Student: A phenylalanine on a helix, flanked by greasy side chains, stands out on this acidic target, a bacterial hydrolase or one domain of it. The binder is a nanobody, and numbering runs sequentially along each chain.

Target: MRHPCPCCEFLTFDESPPGTFEICPVCGWEDDDAQFRDPTYDGGANSVSLEQARINFVTIGAVDKKFLNSVREPFVEEIPD

Starting nanobody: QVQLQESGGGLVQAGGSLRLSCAASGFTVSTSPNGWYRQAPGKEREFVAWIGLRGITAYADSVKGRFTISRDNAKNTVYLQMNSLKPEDTAVYYCARLAVSSGRLYTYWGQGTQVTVSS

In silico complex, binder last:
Amino acid sequence: MRHPCPCCEFLTFDESPPGTFEICPVCGWEDDDAQFRDPTYDGGANSVSLEQARINFVTIGAVDKKFLNSVREPFVEEIPD
Amino acid sequence: QVQLQESGGGLVQAGGSLRLSCAASGFTVSTSPNGWYRQAPGKEREFVAWIGLRGITAYADSVKGRFTISRDNAKNTVYLQMNSLKPEDTAVYYCARLAVSSGRLYTYWGQGTQVTVSS
């Protein structure tokens, strides 16, 4: 069973966040337990908080501009029903 | 063909409310990320609000607590409820659908609806 990314919501995770250490291939979010539990915390694995990452994804297409050339469109099976 | 049509803009006094609507065709609002952006004269377009596939919402700091994004899947429409309006909210408001293709953000835009808030 695939699980939604905390940032972009596509079903890109093999295990359920938090604590997976997986990186979402669609938006670039790295699963960080502290940032998952406190969406305003910007001191974890990602240089931006989860709250800011969600805004970045919808504004530019990734959690950070440096990932724009490495992220991909979701596959059909990654889109939640 | 993807199309977005905004409505509900107008002139309102400071402290007032408006509800913007974005009627969608060519895609289903529940299966595509949607948002609202705005552009004041002489300024760059800025993010206002987003609603995701599971209904998770995000807001710009300048509108948190005053604006609410929602959707009605039966009408294939996304809404922006704007309360406690301020003159600095004056802008053309655009509905947008966001897609990532070939590693780049691609945005489908509506034509915009003018919101003017008088002091």
């Amino acid at each position: 069973m695939r699980h939604p990314c905390p940032c972009c919501e596509f079903l890109t995770f093999d295990e359920s966040p938090p604590g997976t250490f997986e990186i979402c291939p669609v938006c670039g979010w790295e699963d960080d337990d502290a940032q998952f539990r406190d969406p305003t915390y910007d001191g974890g694995a990602n240089s931006v908080s989860l709250e800011q990452a969600r805004i970045n994804f919808v504004t530019i297409g990734a959690v950070d501009k440096k990932f724009l050339n490495s992220v991909r469109e979701p596959f059909v099976e990654e889109i939640p029903d | 063909q993807v199309q977005l049509q905004e409505s509900g803009g107008g002139l309102v006094q400071a402290g007032g409310s408006l509800r913007l609507s974005c009627a969608a065709s060519g895609f289903t609002v529940s299966t595509s990320p949607n948002g609202w952006y705005r552009q004041a004269p002489g300024k760059e377009r800025e993010f206002v609000a987003w609603i995701g596939l599971r209904g998770i919402t995000a807001y710009a700091d300048s509108v948190k607590g005053r604006f609410t994004i929602s959707r009605d899947n039966a009408k294939n429409t996304v809404y922006l409820q704007m309360n406690s309006l301020k003159p600095e909210d004056t802008a053309v408001y655009y509905c947008a659908r966001l897609a990532v293709s070939s590693g780049r953000l691609y945005t489908y835009w509506g034509q915009g609806t003018q919101v003017t808030v008088s002091s």

Tutor: That is the target's Phe57. Every structure and outcome here is a computed prediction, untested by experiment. The starting nanobody has no reliable placement on the target.

Student: What do valine 100 to isoleucine and arginine 104 to tyrosine do in the binder's CDR3 loop?

Tutor: Together they come out behind in the prediction. They add a little bulk and remove a positive charge, but neither design docks convincingly, so contacts cannot explain it.

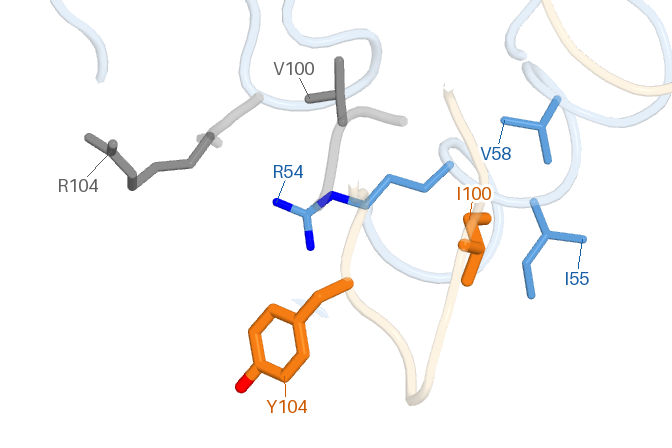
Valine 100 to isoleucine and arginine 104 to tyrosine, old side chains gray and new ones orange, with target Arg54, Ile55 and Val58 in blue. These views use one predicted model apiece and draw its polar contacts as dashes; the discussion ignores those that don't recur across predictions.

Student: And tryptophan 50 to phenylalanine, in CDR2?

Tutor: The predicted effect is about neutral. The smaller aromatic ring leaves the placement uncertain, and the starting design remains the current lead.

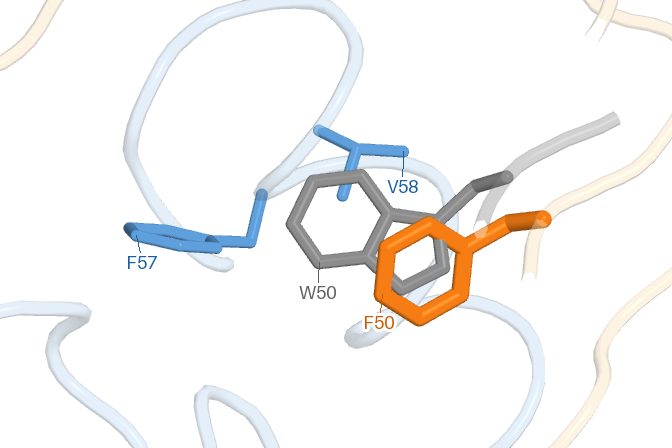
Tryptophan 50 to phenylalanine, with target Phe57 and Val58.

Student: What about valine 100 to leucine with serine 101 to aspartate, in CDR3?

Tutor: This variant comes out behind. An acidic target may disfavor added negative charge, but there is no settled pose, and neither substitution is tested alone.

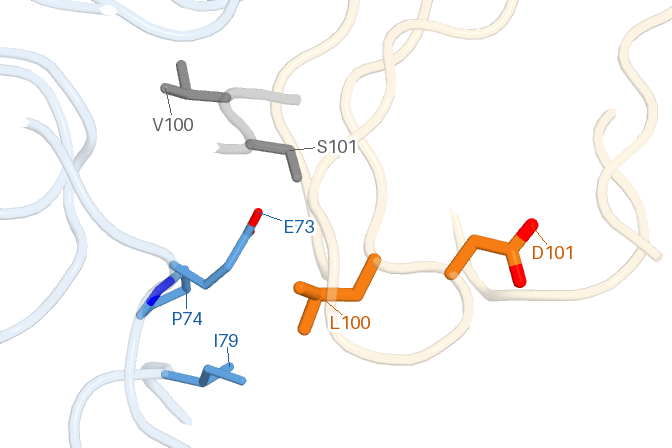
Valine 100 to leucine and serine 101 to aspartate, with target Glu73, Pro74 and Ile79.

Student: Isoleucine 56 to aspartate, in CDR2?

Tutor: Its predicted effect is negative. A hydrophobic side chain becomes an acid, with no dependable contacts to compare.

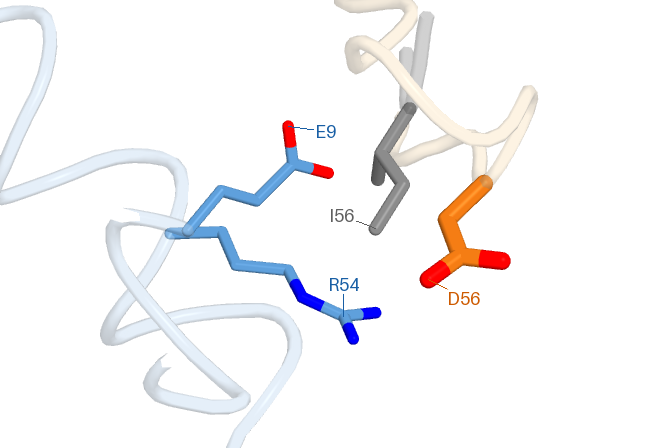
Isoleucine 56 to aspartate, with target Glu9 and Arg54.

Student: How does glycine 52 to aspartate fare in that loop?

Tutor: It falls behind, still without a clear pose. Glycine may offer room or backbone freedom that the loop needs.

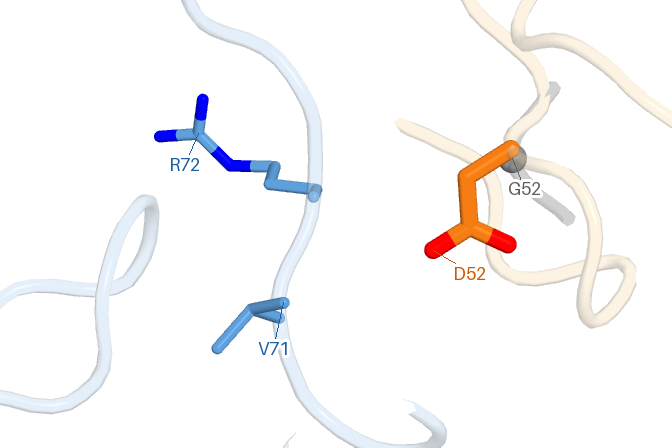
Glycine 52 to aspartate, with target Val71 and Arg72.

Student: Suppose glycine 55 to arginine in CDR2 comes with leucine 98 to lysine in CDR3?

Tutor: The pair has a negative predicted effect, and docking stays unresolved. Opposing the target's overall charge is apparently not enough.

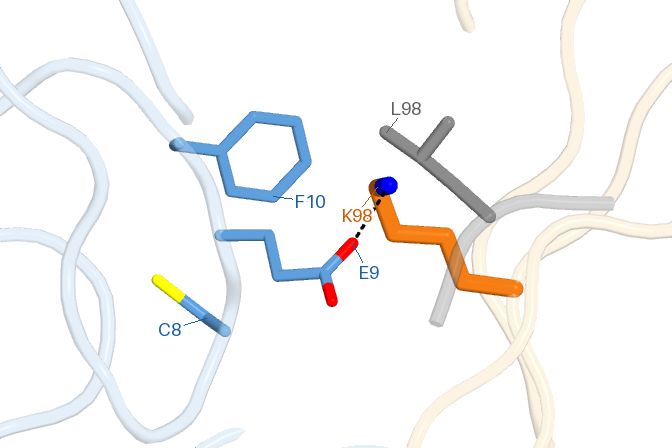
Leucine 98 to lysine, with target Cys8, Glu9 and Phe10.

Student: And glycine 52 to arginine?

Tutor: That comes out behind too, with no trustworthy placement. Both charges lose here, which suggests the trouble is size or lost flexibility.

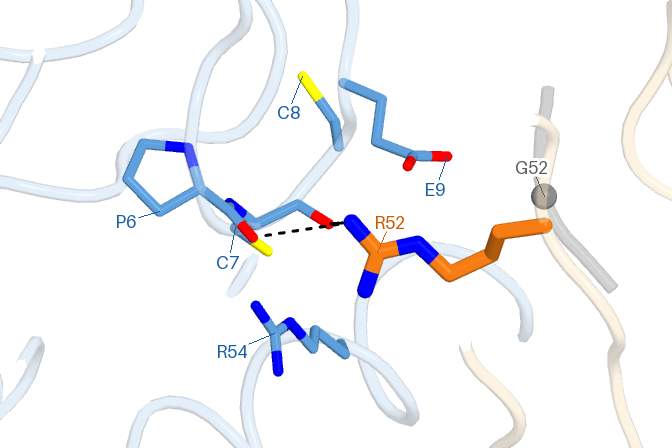
Glycine 52 to arginine, with target Pro6, Cys7, Cys8, Glu9 and Arg54.

Student: What does leucine 98 to phenylalanine do?

Tutor: The predicted effect is negative. The side chain stays hydrophobic but becomes larger and flatter, and the pose is too uncertain to supply a reason.

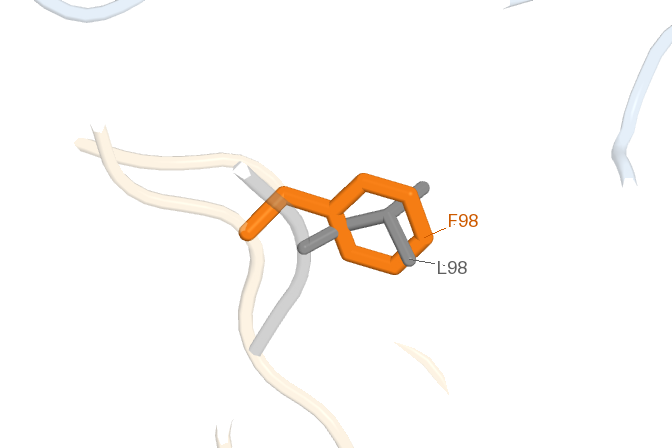
Leucine 98 to phenylalanine, with no target residue near enough to draw.

Student: Tryptophan 50 to arginine in CDR2, plus glycine 103 to isoleucine in CDR3?

Tutor: They come out behind, again without a defined interface. Either the lost ring or a stiffer loop could be responsible. No substitution so far is kept.

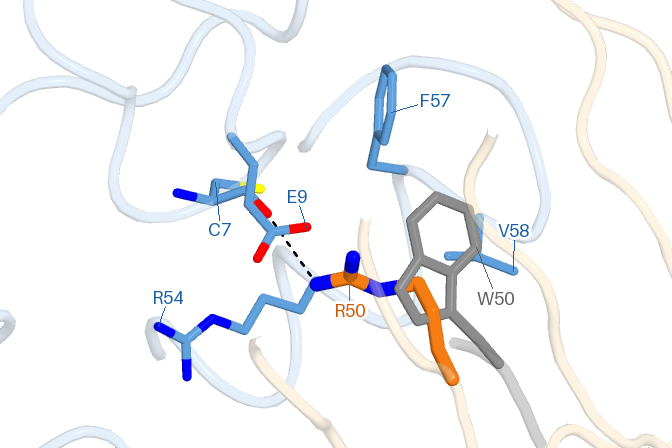
Tryptophan 50 to arginine, with target Glu9, Arg54, Phe57 and Val58.

Student: How about leucine 53 to arginine, in CDR2?

Tutor: The prediction puts it behind. A long, charged side chain replaces a greasy one, but no reliable contacts show why that matters.

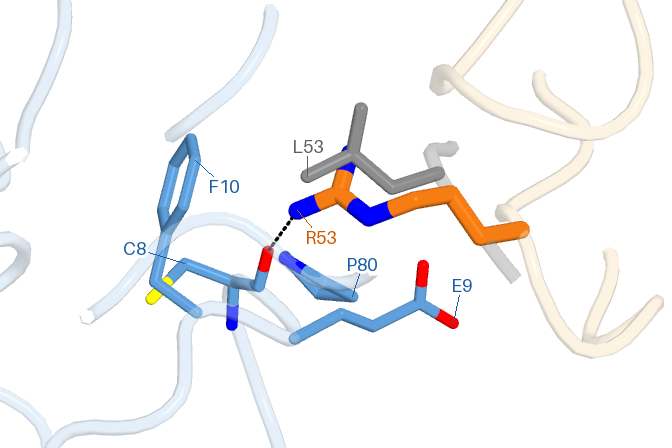
Leucine 53 to arginine, with target Cys8, Glu9, Phe10 and Pro80.

Student: And alanine 58 to valine, also in CDR2?

Tutor: This variant comes out ahead and becomes the current lead. The previously unsettled nanobody now takes a definite position, with its Val58 resting against the target's helical Arg54 and Ile55. Valine's extra methyl groups probably reach the isoleucine and the arginine's hydrocarbon stem better than alanine can.

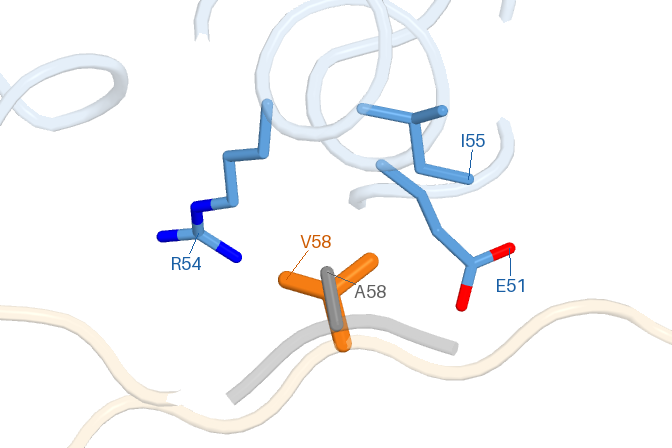
Alanine 58 to valine, with target Glu51, Arg54 and Ile55.

Student: On that background, what does leucine 98 to phenylalanine do?

Tutor: Its predicted effect is again negative. The binder's Leu98 makes no consistent target contact in the current lead, yet the ring unsettles the pose, perhaps by crowding its surroundings.

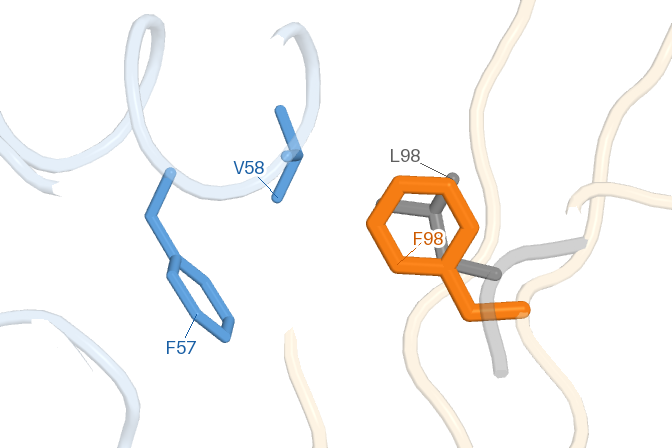
Leucine 98 to phenylalanine, with target Phe57 and Val58.

Student: And leucine 98 to tyrosine?

Tutor: It also comes out behind and loses the defined placement. With or without a hydroxyl, an aromatic ring seems to fit less well than branched leucine.

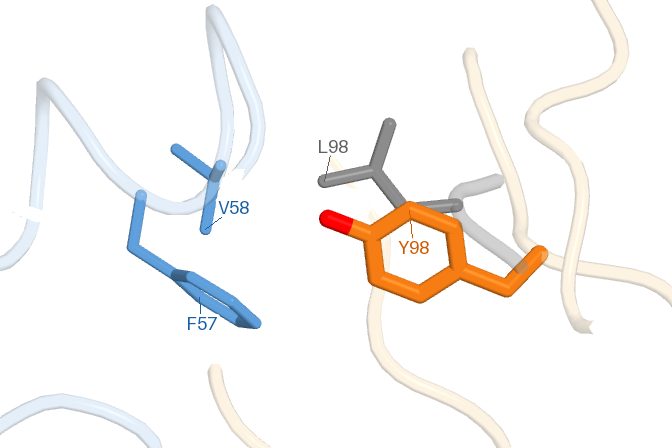
Leucine 98 to tyrosine, with target Phe57 and Val58.

Student: What about glycine 52 to lysine?

Tutor: That lands far behind in the prediction. The binder's Gly52 just grazes the target's Glu9, and with lysine the docking becomes unreliable, despite the chance of a salt bridge. Since aspartate and arginine also lose, I infer that this spot needs glycine's smallness or flexibility.

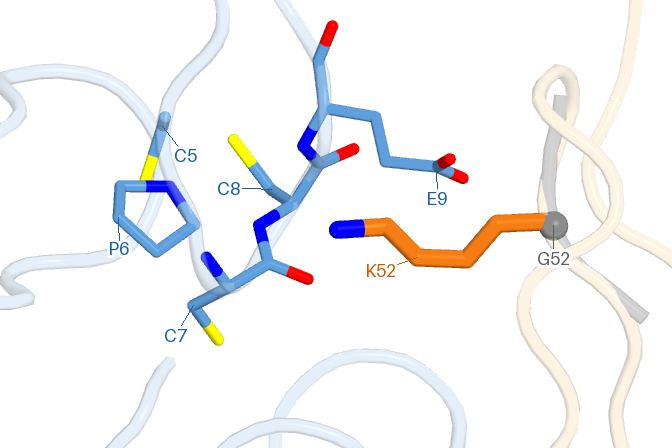
Glycine 52 to lysine, with target Cys5 through Glu9.

Student: Valine 100 to glutamate?

Tutor: The predicted effect is negative. The binder's Val100 has no persistent partner on the target here, but glutamate leaves the whole pose in doubt. Repulsion from target acids such as Glu73 is one possibility.

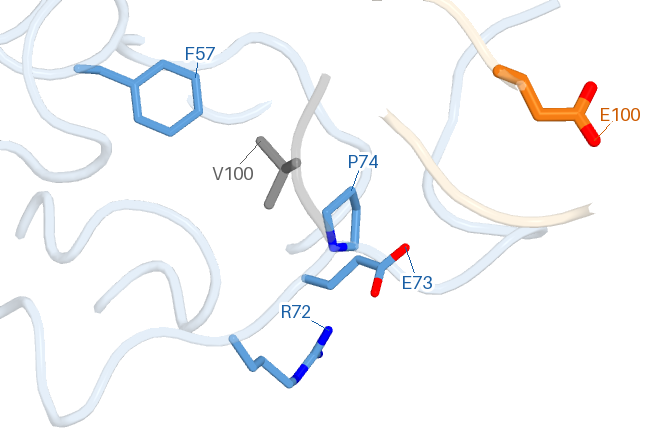
Valine 100 to glutamate, with target Phe57, Arg72, Glu73 and Pro74.

Student: How do serine 102 to glycine and tyrosine 106 to arginine fare in CDR3?

Tutor: They come out ahead, and both join the current lead. Neither position holds a regular target contact before or after, so direct contacts do not explain it. Loop shape or charge may contribute, but the credit belongs to the pair.

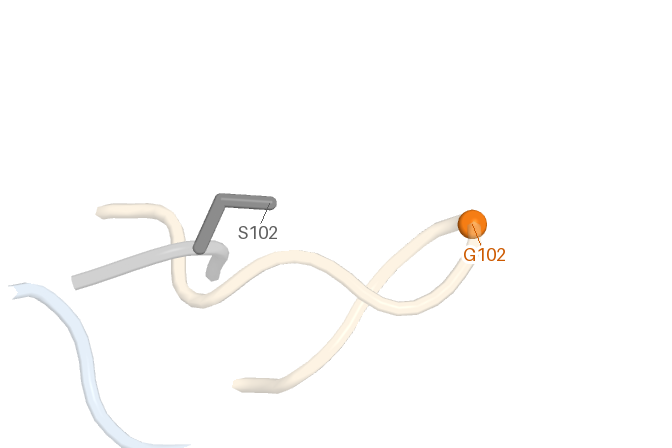
Serine 102 to glycine, with no target residue near enough to draw.

Student: And valine 100 to proline?

Tutor: The predicted effect is positive, and proline is carried forward. In the lead it replaces, the binder's Val100 has come to lie against target Ile79, whereas Pro100 meets target Glu73. Proline restricts the backbone and may hold CDR3 in a useful shape.

Contacts shift elsewhere too. Binder Leu53 gains packing with target Phe10, and binder Ile56 with target Glu9. In the framework, Phe47 moves from the target's Val58 to its Thr59, while Tyr37 loses its hydrogen bond and packing with that threonine.

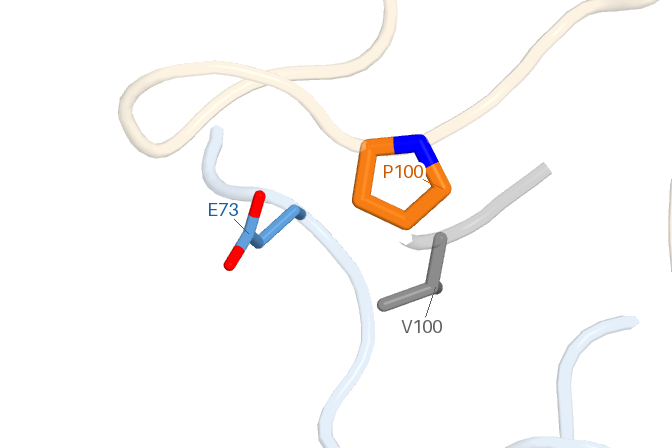
Valine 100 to proline, with target Glu73.

Student: What does proline 33 to serine do in CDR1?

Tutor: It comes out ahead in the prediction and is kept. Binder Pro33 only brushes the target's Phe10, Phe57 and Val58, and Ser33 brushes just that valine, so the benefit is probably indirect. A freer backbone may let the neighbors settle.

Binder Tyr37 regains its hydrogen bond to target Thr59, binder Phe47 returns from that threonine to target Val58, and binder Leu53 adds packing with target Glu9. In exchange, binder Thr31 lets go of target Ile79, and binder Pro100 of target Glu73.

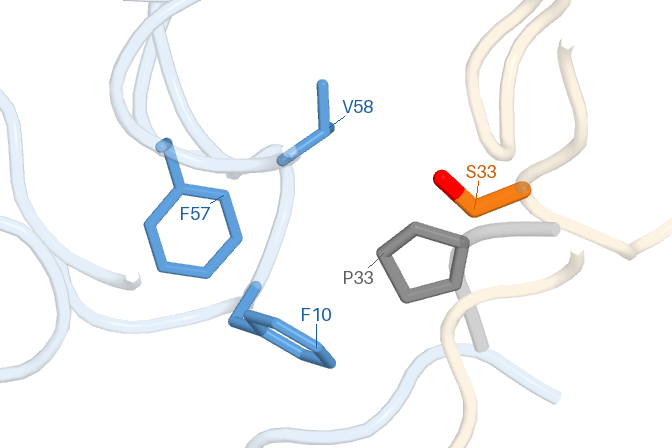
Proline 33 to serine, with target Phe10, Phe57 and Val58.

Student: Which design is best overall?

Tutor: This one, which comes out far ahead of the start and has a confidently predicted interface. It combines alanine 58 to valine, serine 102 to glycine, tyrosine 106 to arginine, valine 100 to proline and proline 33 to serine.

Final nanobody: QVQLQESGGGLVQAGGSLRLSCAASGFTVSTSSNGWYRQAPGKEREFVAWIGLRGITVYADSVKGRFTISRDNAKNTVYLQMNSLKPEDTAVYYCARLAPSGGRLRTYWGQGTQVTVSS

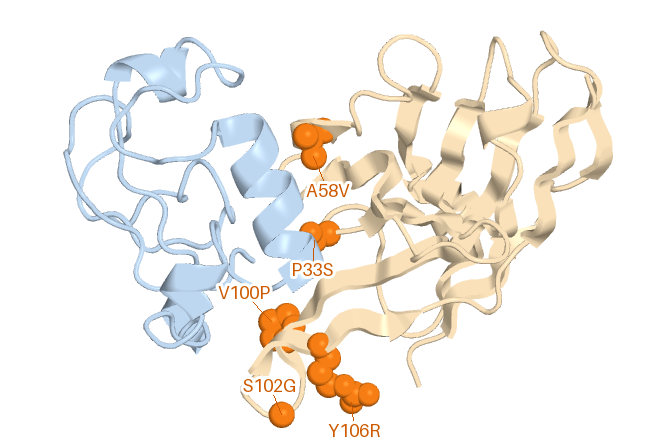
The whole final complex, target pale blue and binder pale orange, with side chains that differ from the start as orange spheres.

Student: So what does this target want from a binder?

Tutor: The predictions favor hydrophobic cover for its helix. The binder's Val58, small and branched, sits against target Glu51 and Ile55. The binder's aromatic Phe47 and Trp50 and aliphatic Leu98 gather around target Val58, while its Leu98 and Leu105 cover target Phe57. Nonpolar side chains also suit the target's loops: binder Leu53 meets Phe10 and Pro80 there, binder Leu105 meets Phe10 and Pro74, and binder Pro100 ends up on Ile79.

Polar contacts accompany that packing. Binder Tyr37 hydrogen bonds to the target's Thr59 and Val58 backbone. The binder's backbone bonds to target Glu9 at Leu53 and Arg54, and to target Glu73 at Leu105. Binder Lys64 forms a salt bridge with target Glu51, although binder Asp61 puts a like charge nearby. Many of these positions are never varied, so their importance is inferred from the modelled structure.

In the binder's loops, the predictions favor serine at 33, glycine at 52, proline at 100, and Gly102 together with Arg106. They disfavor charged replacements at 52, aromatic rings at 98, arginine at 53, and acids at 56 or 100.